# Editing a minibinder against a cotton leucine-rich repeat protein

The target is a leucine-rich repeat-containing N-terminal plant-type domain-containing protein from Gossypium.

Target sequence: MKNNNFIGTIPEMLVNMSNLEILNLGFNQLSGQVPSSIFKISSLKAIHLSSNSLLGSLPNDMCQHLPKLEGLYLSWNELSGNIPSSMGKCSNLKNLSLSYNHFMESFQEVLEI

Starting binder: NNFRRLHNARRYIRVLEVMIEELESFIELLEDLLEEKENSDDEDDEETVEFLREMIEESKEEKEFLERELEEAKRALAQ

Predicted starting complex, target first:
């Protein structure tokens, strides 16, 4: 079993990985802000960053840049700001988990709008 | 105080349940992608298949770990 104790920040060089479909750094000790450029890697089908100490907010226009996104897993972090009201425009998104963060509105209230 | 302790224990159980559900959803997504890549003639997909199999295995091991944590938390709450 590989050790899941990666520590530090998410490297911005990840954005130079063309054709990246899966970003999985969940269950680590990552900190700092999620680079906004990750939400522009148009090939991504899944982003799993749950269970870290990540900061920052979701871009309001992220769905415009992630047409293939099927799963977004960000629970148990320190994320903040508003959940984008346009989240429903991610037409391929099947699974969304944002619980246990510091978003300004509850996950349930956002989904009902 | 006992109310606060029980509240925190129940909260932790809900967190574990959410994490387990997330992993189940993520594993299902990976398995669907694996099936797609296994049926592909693209040689780049062969390396992707191996990568996906490893990620699925690791995700299942993490899920099993969380399931054990959940059972321990439930037993502690029952005391």
């Amino acid at each position: 079993m590989k050790n899941n104790n990666f520590i530090g920040t998410i490297p911005e060089m990840l954005v130079n990985m063309s054709n990246l479909e899966i970003l999985n750094l969940g269950f680590n000790q990552l900190s700092g802000q999620v680079p906004s450029s990750i939400f522009k890697i148009s090939s991504l089908k899944a982003i799993h960053l749950s269970s870290n100490s990540l900061l920052g907010s979701l871009p309001n226009d992220m769905c415009q840049h992630l047409p293939k996104l099927e799963g977004l897993y960000l629970s148990w972090n320190e994320l903040s700001g508003n959940i984008p009201s346009s989240m429903g425009k991610c037409s391929n998104l099947k699974n969304l988990s944002l619980s246990y963060n510091h978003f300004m509105e509850s996950f349930q209230e956002v989904l009902e709008i | 105080n006992n109310f606060r302790r029980l509240h925190n224990a129940r909260r932790y159980i809900r967190v574990l349940e959410v994490m387990i559900e997330e992993l189940e959803s993520f594993i299902e997504l990976l398995e669907d992608l694996l099936e797609e890549k296994e049926n592909s003639d693209d040689e780049d997909d062969e390396e992707t298949v191996e990568f996906l199999r490893e990620m699925i295995e690791e995700s299942k091991e993490e899920k099993e770990f969380l399931e054990r944590e959940l059972e321990e938390a439930k037993r502690a709450l029952a005391q």

All structures and outcomes here are predictions, with no measured affinities behind them.

## Design 1

Q: Would the binder edits K37N and E58W disrupt binding?

A: Yes, predicted binding weakens. On helix 1, neutral N37 gives up a salt bridge with target E21. On helix 2, E58 only grazes target K2, and W58 finds no stable partner. The lost charge pair is the likelier cause. The starting binder remains the template, the best design so far.

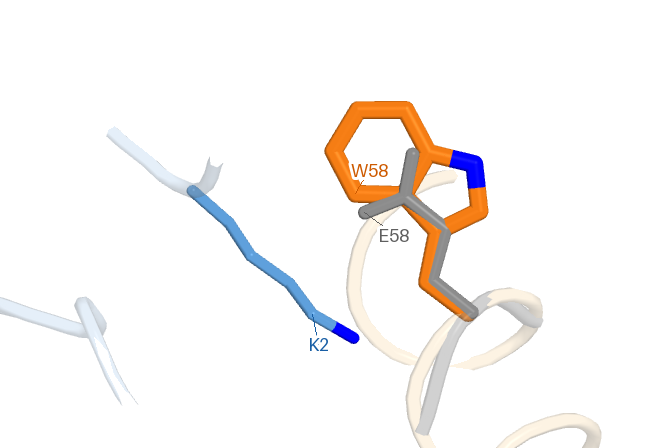
E58W near target K2, with the old side chain gray, the new one orange and target residues blue. These views use one predicted model apiece and draw its polar contacts as dashes; the text follows the consensus of the predictions, so the two can differ.

## Design 2

Q: What's the predicted effect of E22N, E54L and E61Y on binding?

A: Strongly negative, with no reliable pose. Binder E22 hydrogen-bonds to target S50, S75 and S97, while E54 and E61 make little or no contact. Shorter, uncharged asparagine probably cannot satisfy that cluster of hydroxyls.

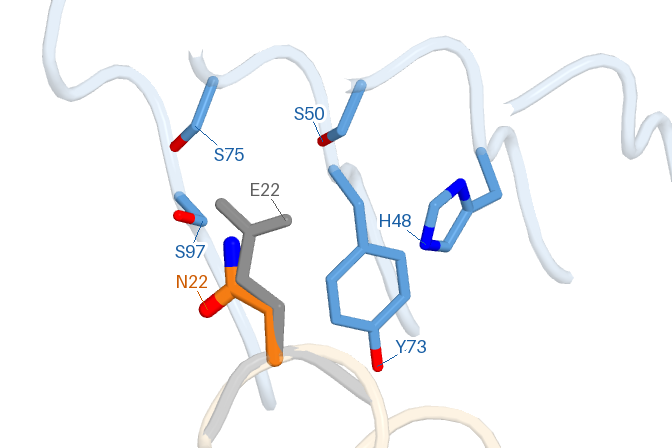
E22N laid onto the template's pose, with target H48, S50, Y73, S75 and S97.

## Design 3

Q: Verdict on E54I and E58D?

A: Neutral, as modelled. Both glutamates merely brush target K2, and their replacements make no lasting contact, so little seems to be at stake. The template stays.

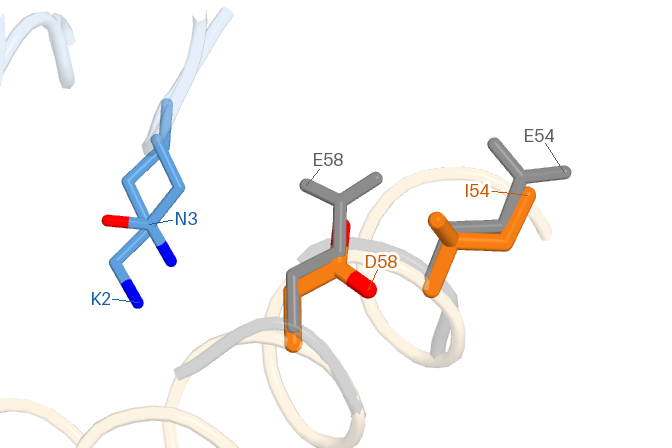
E58D and E54I near target K2 and N3.

## Design 4

Q: Would V15S and V18G disrupt binding?

A: No, they enhance predicted binding. Both valines rest against target Y100, and V15 also against W76, whereas the smaller replacements only skim this aromatic patch. The pose shifts: binder E22 loses its bond to target S75, binder S25 loses packing against target Y73 and N95, and binder K37 nears the like-charged target K45. These contacts do not explain the gain. This becomes the template.

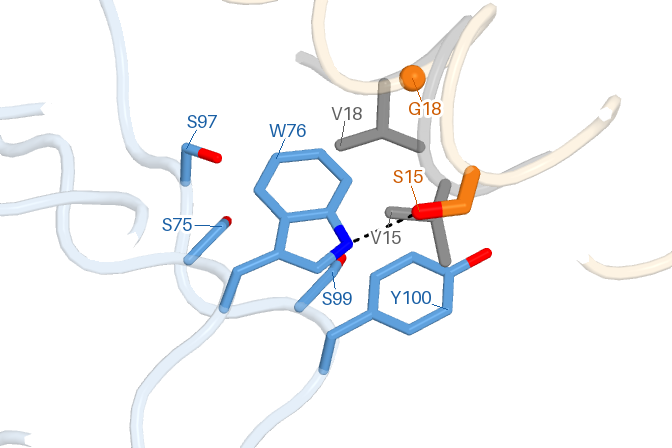
V15S and V18G beside target W76 and Y100.

## Design 5

Q: What's the effect of E22P, L23F and E36K?

A: Strongly negative in the prediction, which yields no dependable pose. Proline cannot reproduce E22's hydrogen bonds to target S50 and S97, and it tends to break helices. Binder F23 might also crowd target F27, and binder K36 might repel target K45.

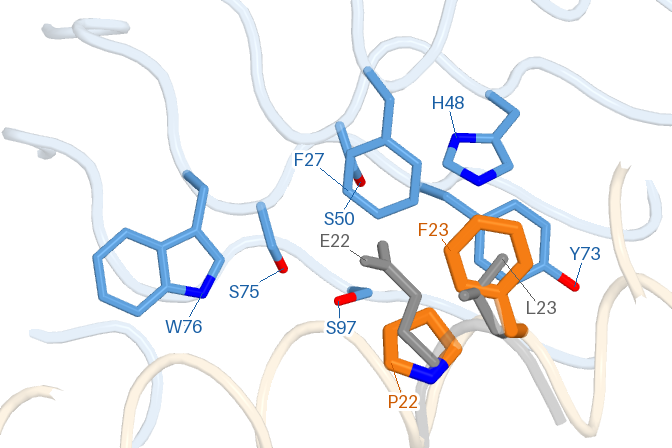
E22P and L23F with target F27, S50, Y73 and S97.

## Design 6

Q: Verdict on F26V and E36V?

A: Detrimental to predicted binding. Binder F26 lies across target N24, H48 and Y73; valine keeps only the last two, and binder E22 stops packing against target S97. E36 has just a glancing contact with target K45 to lose, so the missing ring probably matters more, despite some new packing elsewhere.

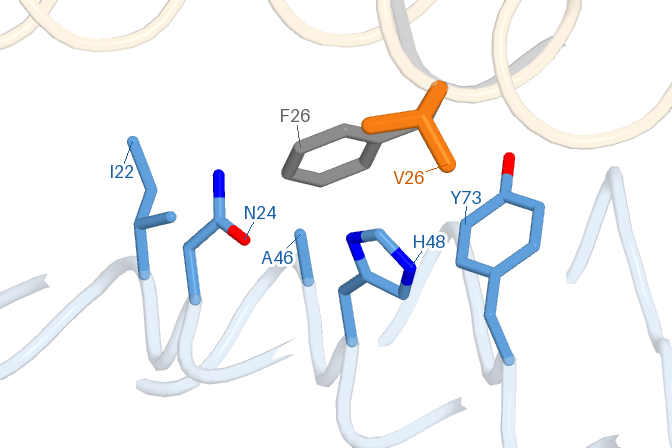
F26V among target I22, N24, A46, H48 and Y73.

## Design 7

Q: Would R5E and E22D disrupt binding?

A: Yes, predicted binding is severely disrupted. Binder position 5 has no stable contact either way. D22 keeps the charge and the hydrogen bond to target S97, but loses the bond to S50 and the packing against Y73 and S97. Aspartate is one methylene shorter, suggesting that this site needs reach as well as an acidic group.

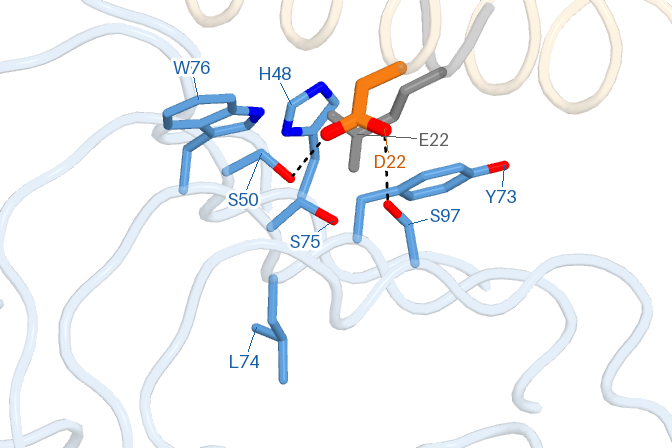
E22D facing target S50, Y73 and S97.

## Design 8

Q: What's the expected effect of F26S and F51L?

A: Strongly negative, and the binder cannot be placed with confidence. F51 has no regular target partner, so suspicion falls on F26S: small, polar serine cannot cover target N24, H48 and Y73 as a ring does.

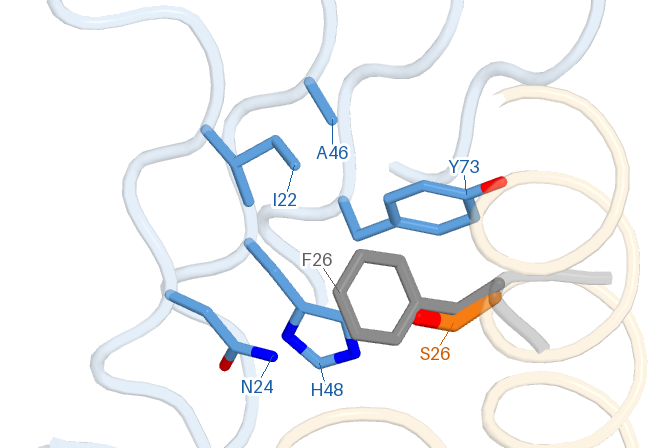
F26S with target N24, H48 and Y73.

## Design 9

Q: Verdict on E22W and E58Q?

A: Highly detrimental, as computed, with no trustworthy pose. Binder E58 makes no consistent contact in the template. Tryptophan at 22 removes the carboxylate that bonds to target S50 and S97, and is probably too bulky for that polar site.

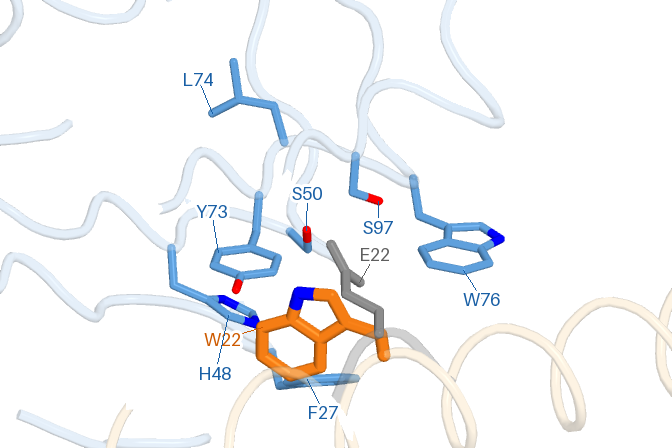
E22W laid onto the template's pose, with target S50, Y73, W76 and S97.

## Design 10

Q: Would L33F and L66I disrupt binding?

A: No, binding is predicted to improve. Binder L33 reaches only target I22, while the broader F33 also meets K45 and E70, whose side chains offer nonpolar stems. Binder position 66 touches target F27 either way, making the ring the likelier contributor. Binder E22 also gains a hydrogen bond to target H48, and binder K37 is no longer close to target K45. Both edits join the template.

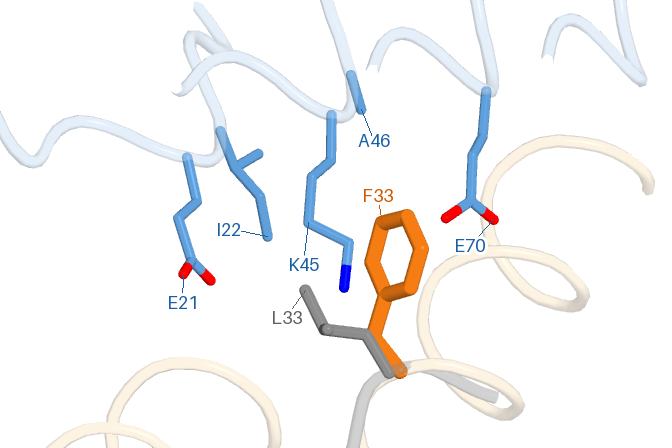
L33F beside target I22, K45 and E70.

## Design 11

Q: What's the predicted effect of M19K, E36R and E62M?

A: Positive. Binder K19 preserves methionine's packing against target F27 and W76, as suits a long, cationic side chain beside aromatic rings. E36R swaps a salt bridge with target K45 for one with target E70. Binder M62 keeps target F27 and adds N4, and binder D32 gains a bridge to target K94.

Like charges also draw close: binder R36, D32 and K37 approach target K94, E70 and K45, respectively. No edit can be credited alone, and all three enter the template.

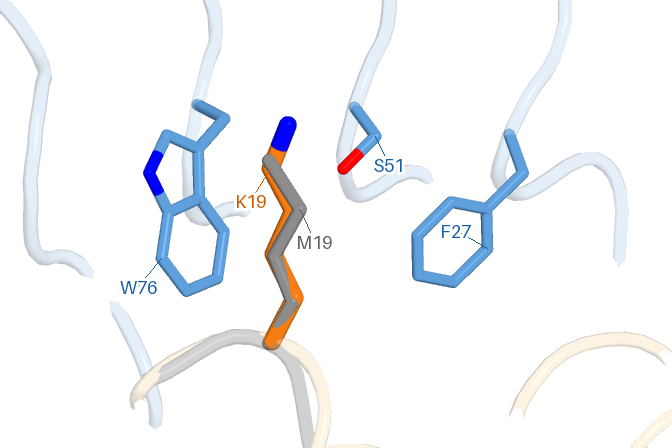
M19K with target F27, S51 and W76.

## Design 12

Q: Verdict on K19H and R36K?

A: Detrimental, by prediction. Binder H19 retains the aromatic contacts and adds a hydrogen bond to target S51, but binder E22 loses its bond to target H48 and its packing against W76. Binder K36 drops the bridge to target E70 while staying near the positive K94. Either set of losses could be responsible.

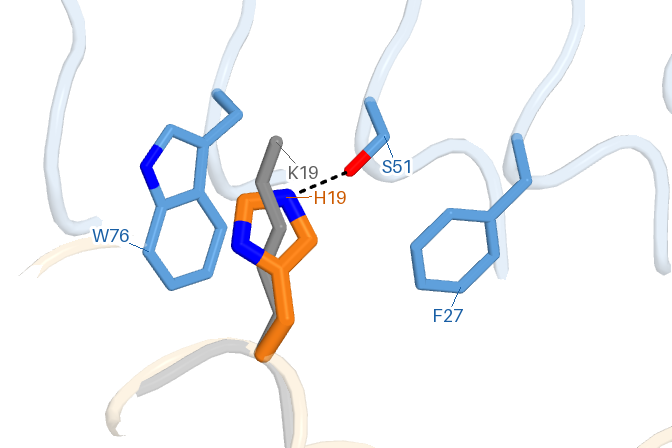
K19H with target F27, S51 and W76.

## Design 13

Q: Would D32I and S59T disrupt binding?

A: No, modelled binding looks undisturbed. D32I removes both an attraction to target K94 and a repulsion from target E70, which may cancel. Binder position 59 grazes target N24 either way. Some packing against target I22 and F27 disappears without evident cost. The template stays.

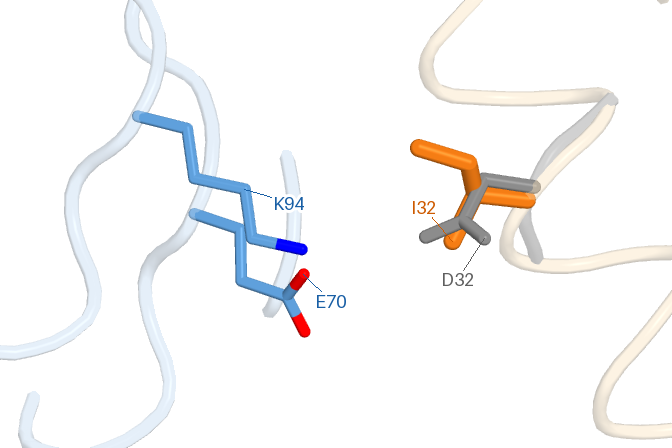
D32I near target E70 and K94.

## Design 14

Q: What's the computed effect of K19S and L52D?

A: Negative. The short S19 keeps target F27 but loses W76, and D52 puts a charge by the hydrophobic target I22, hardly touching where leucine packs. Binder E22 again loses target H48 and W76, binder S15 trades its hydrogen bond to W76 for packing, and binder R36 nears target K45. Both edits plausibly contribute.

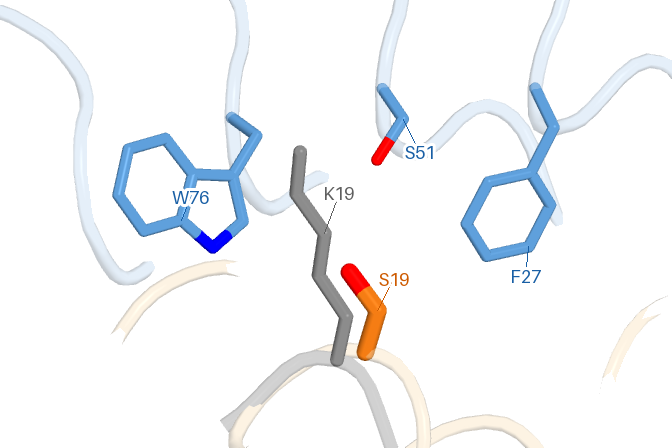
K19S with target F27, S51 and W76.

## Design 15

Q: Verdict on E35A and D42E?

A: Neutral for predicted binding. Neither binder position, 35 on helix 1 or 42 in the loop, engages the target before or after. Binder L52 slips off target I22 with no apparent penalty. Neither edit is kept.

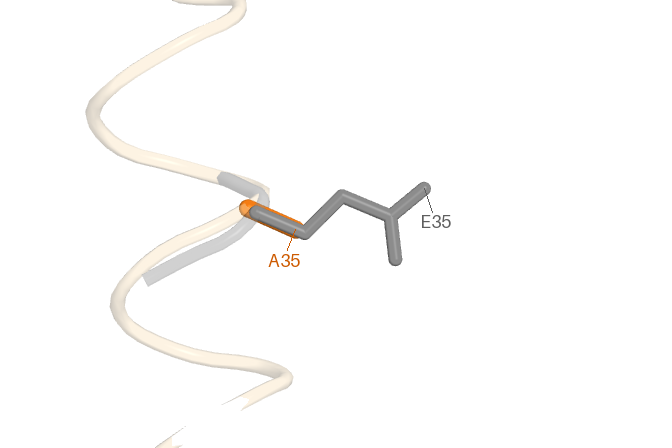
E35A, with no target residue close enough to draw.

## Design 16

Q: Would R53K, E58G and E67K disrupt binding?

A: No, it is expected to stay about the same. Of these helix 2 residues, only E58 brushes the target, at M1 and K2, and that contact seems dispensable. None of the replacements engages the target, and the template is unchanged.

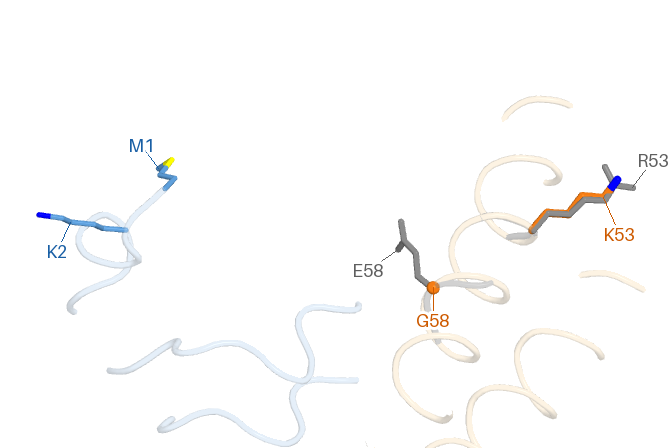
E58G and R53K, with target M1 and K2.

## Design 17

Q: What's the effect of F26Q, D32E and R36W?

A: Strongly negative, as modelled, and no convincing pose emerges. Flexible, polar Q26 replaces the ring that covers target N24, H48 and Y73. W36 cannot form arginine's bridge to target E70, while E32 at least keeps its charge. The result fits the earlier losses at binder position 26, though the other edits may add to it.

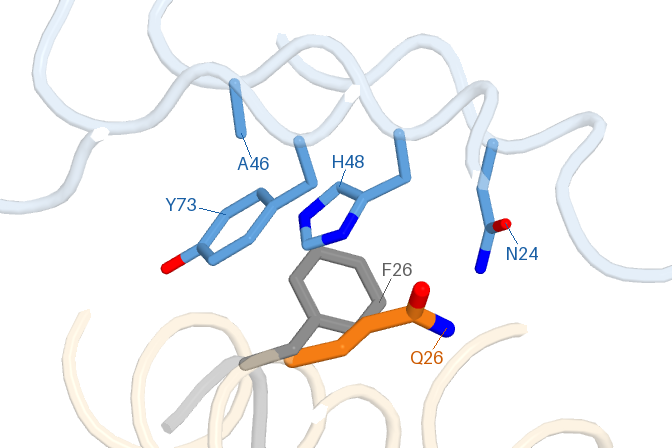
F26Q among target N24, A46, H48 and Y73.

## Design 18

Q: Verdict on L6R and A9L?

A: Neutral in the prediction. Both sit early in helix 1 and lack stable target contacts before and after, which probably explains the tolerance. The template stays.

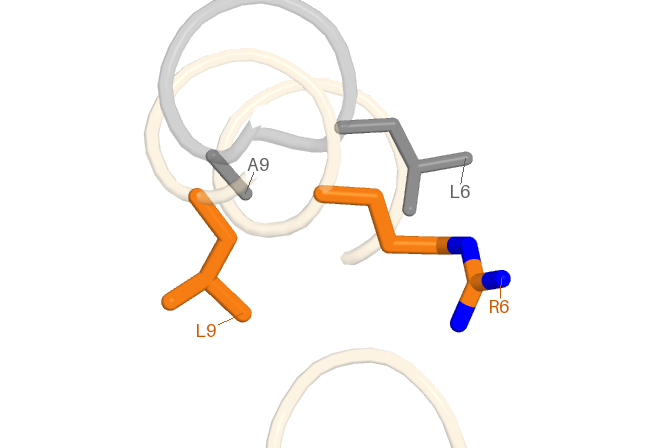
L6R and A9L, with no target residue close enough to draw.

## Design 19

Q: Would D32I and E58G disrupt binding?

A: No, computed binding holds level. D32I again sheds both its favorable and unfavorable charge pairings, with target K94 and E70. E58G reduces a faint contact with target M1 and K2 to M1 alone. Neither edit is carried forward.

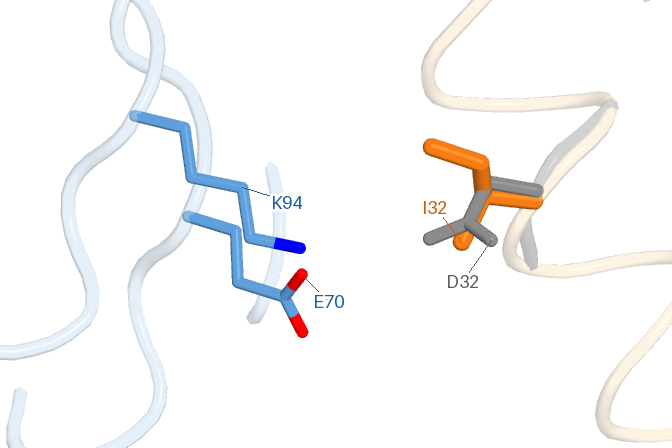
D32I beside target E70 and K94.

## What this target wants

The best binder is design 11, carrying V15S, V18G, M19K, L33F, E36R, E62M and L66I. It is predicted to bind far better than the starting binder, with a confidently modelled interface.

Final sequence: NNFRRLHNARRYIRSLEGKIEELESFIELLEDFLERKENSDDEDDEETVEFLREMIEESKEMKEFIERELEEAKRALAQ

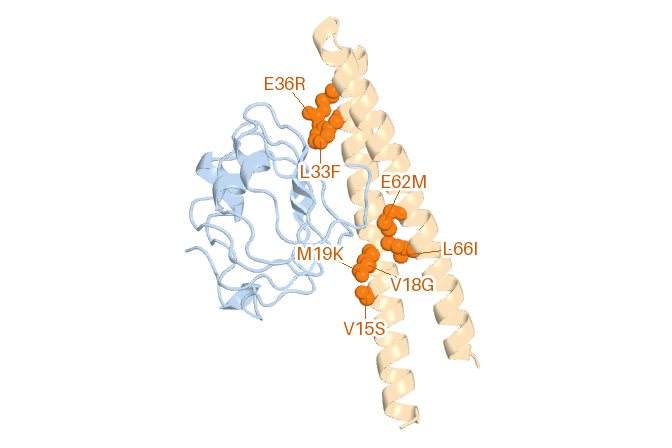
The final complex, with the target pale blue, the binder pale orange and side chains that differ from the start as orange spheres.

The predictions favor a binder whose helix 1 lies across the target's strands, anchored at positions 22 and 26. Glutamate at 22 has the length to hydrogen-bond with target H48, S50, S75 and S97. Phenylalanine at 26 supplies a broad ring against target N24, H48 and Y73. Every design replacing either fares worse, although each also carries other edits.

Around these anchors, the predictions favor lysine at 19 against target F27 and W76, phenylalanine at 33 over target I22, K45, A46 and E70, and basic R36 and K37 paired with target E70 and E21. Small residues at 15 and 18 are favored as a pair. Hydrophobic side chains complete the interface: binder L23, M62 and I66 meet target F27, and binder L30, L52 and M55 meet target I22.

The predictions argue against shorter, bulkier or helix-breaking residues at 22, and small or polar ones at 26. More tentatively, they disfavor serine or histidine at 19, a charge at 52, and losing the salt bridges at 36 and 37. They show little to gain from the edits tried at peripheral binder positions such as 6, 9, 35, 42, 53 and 67.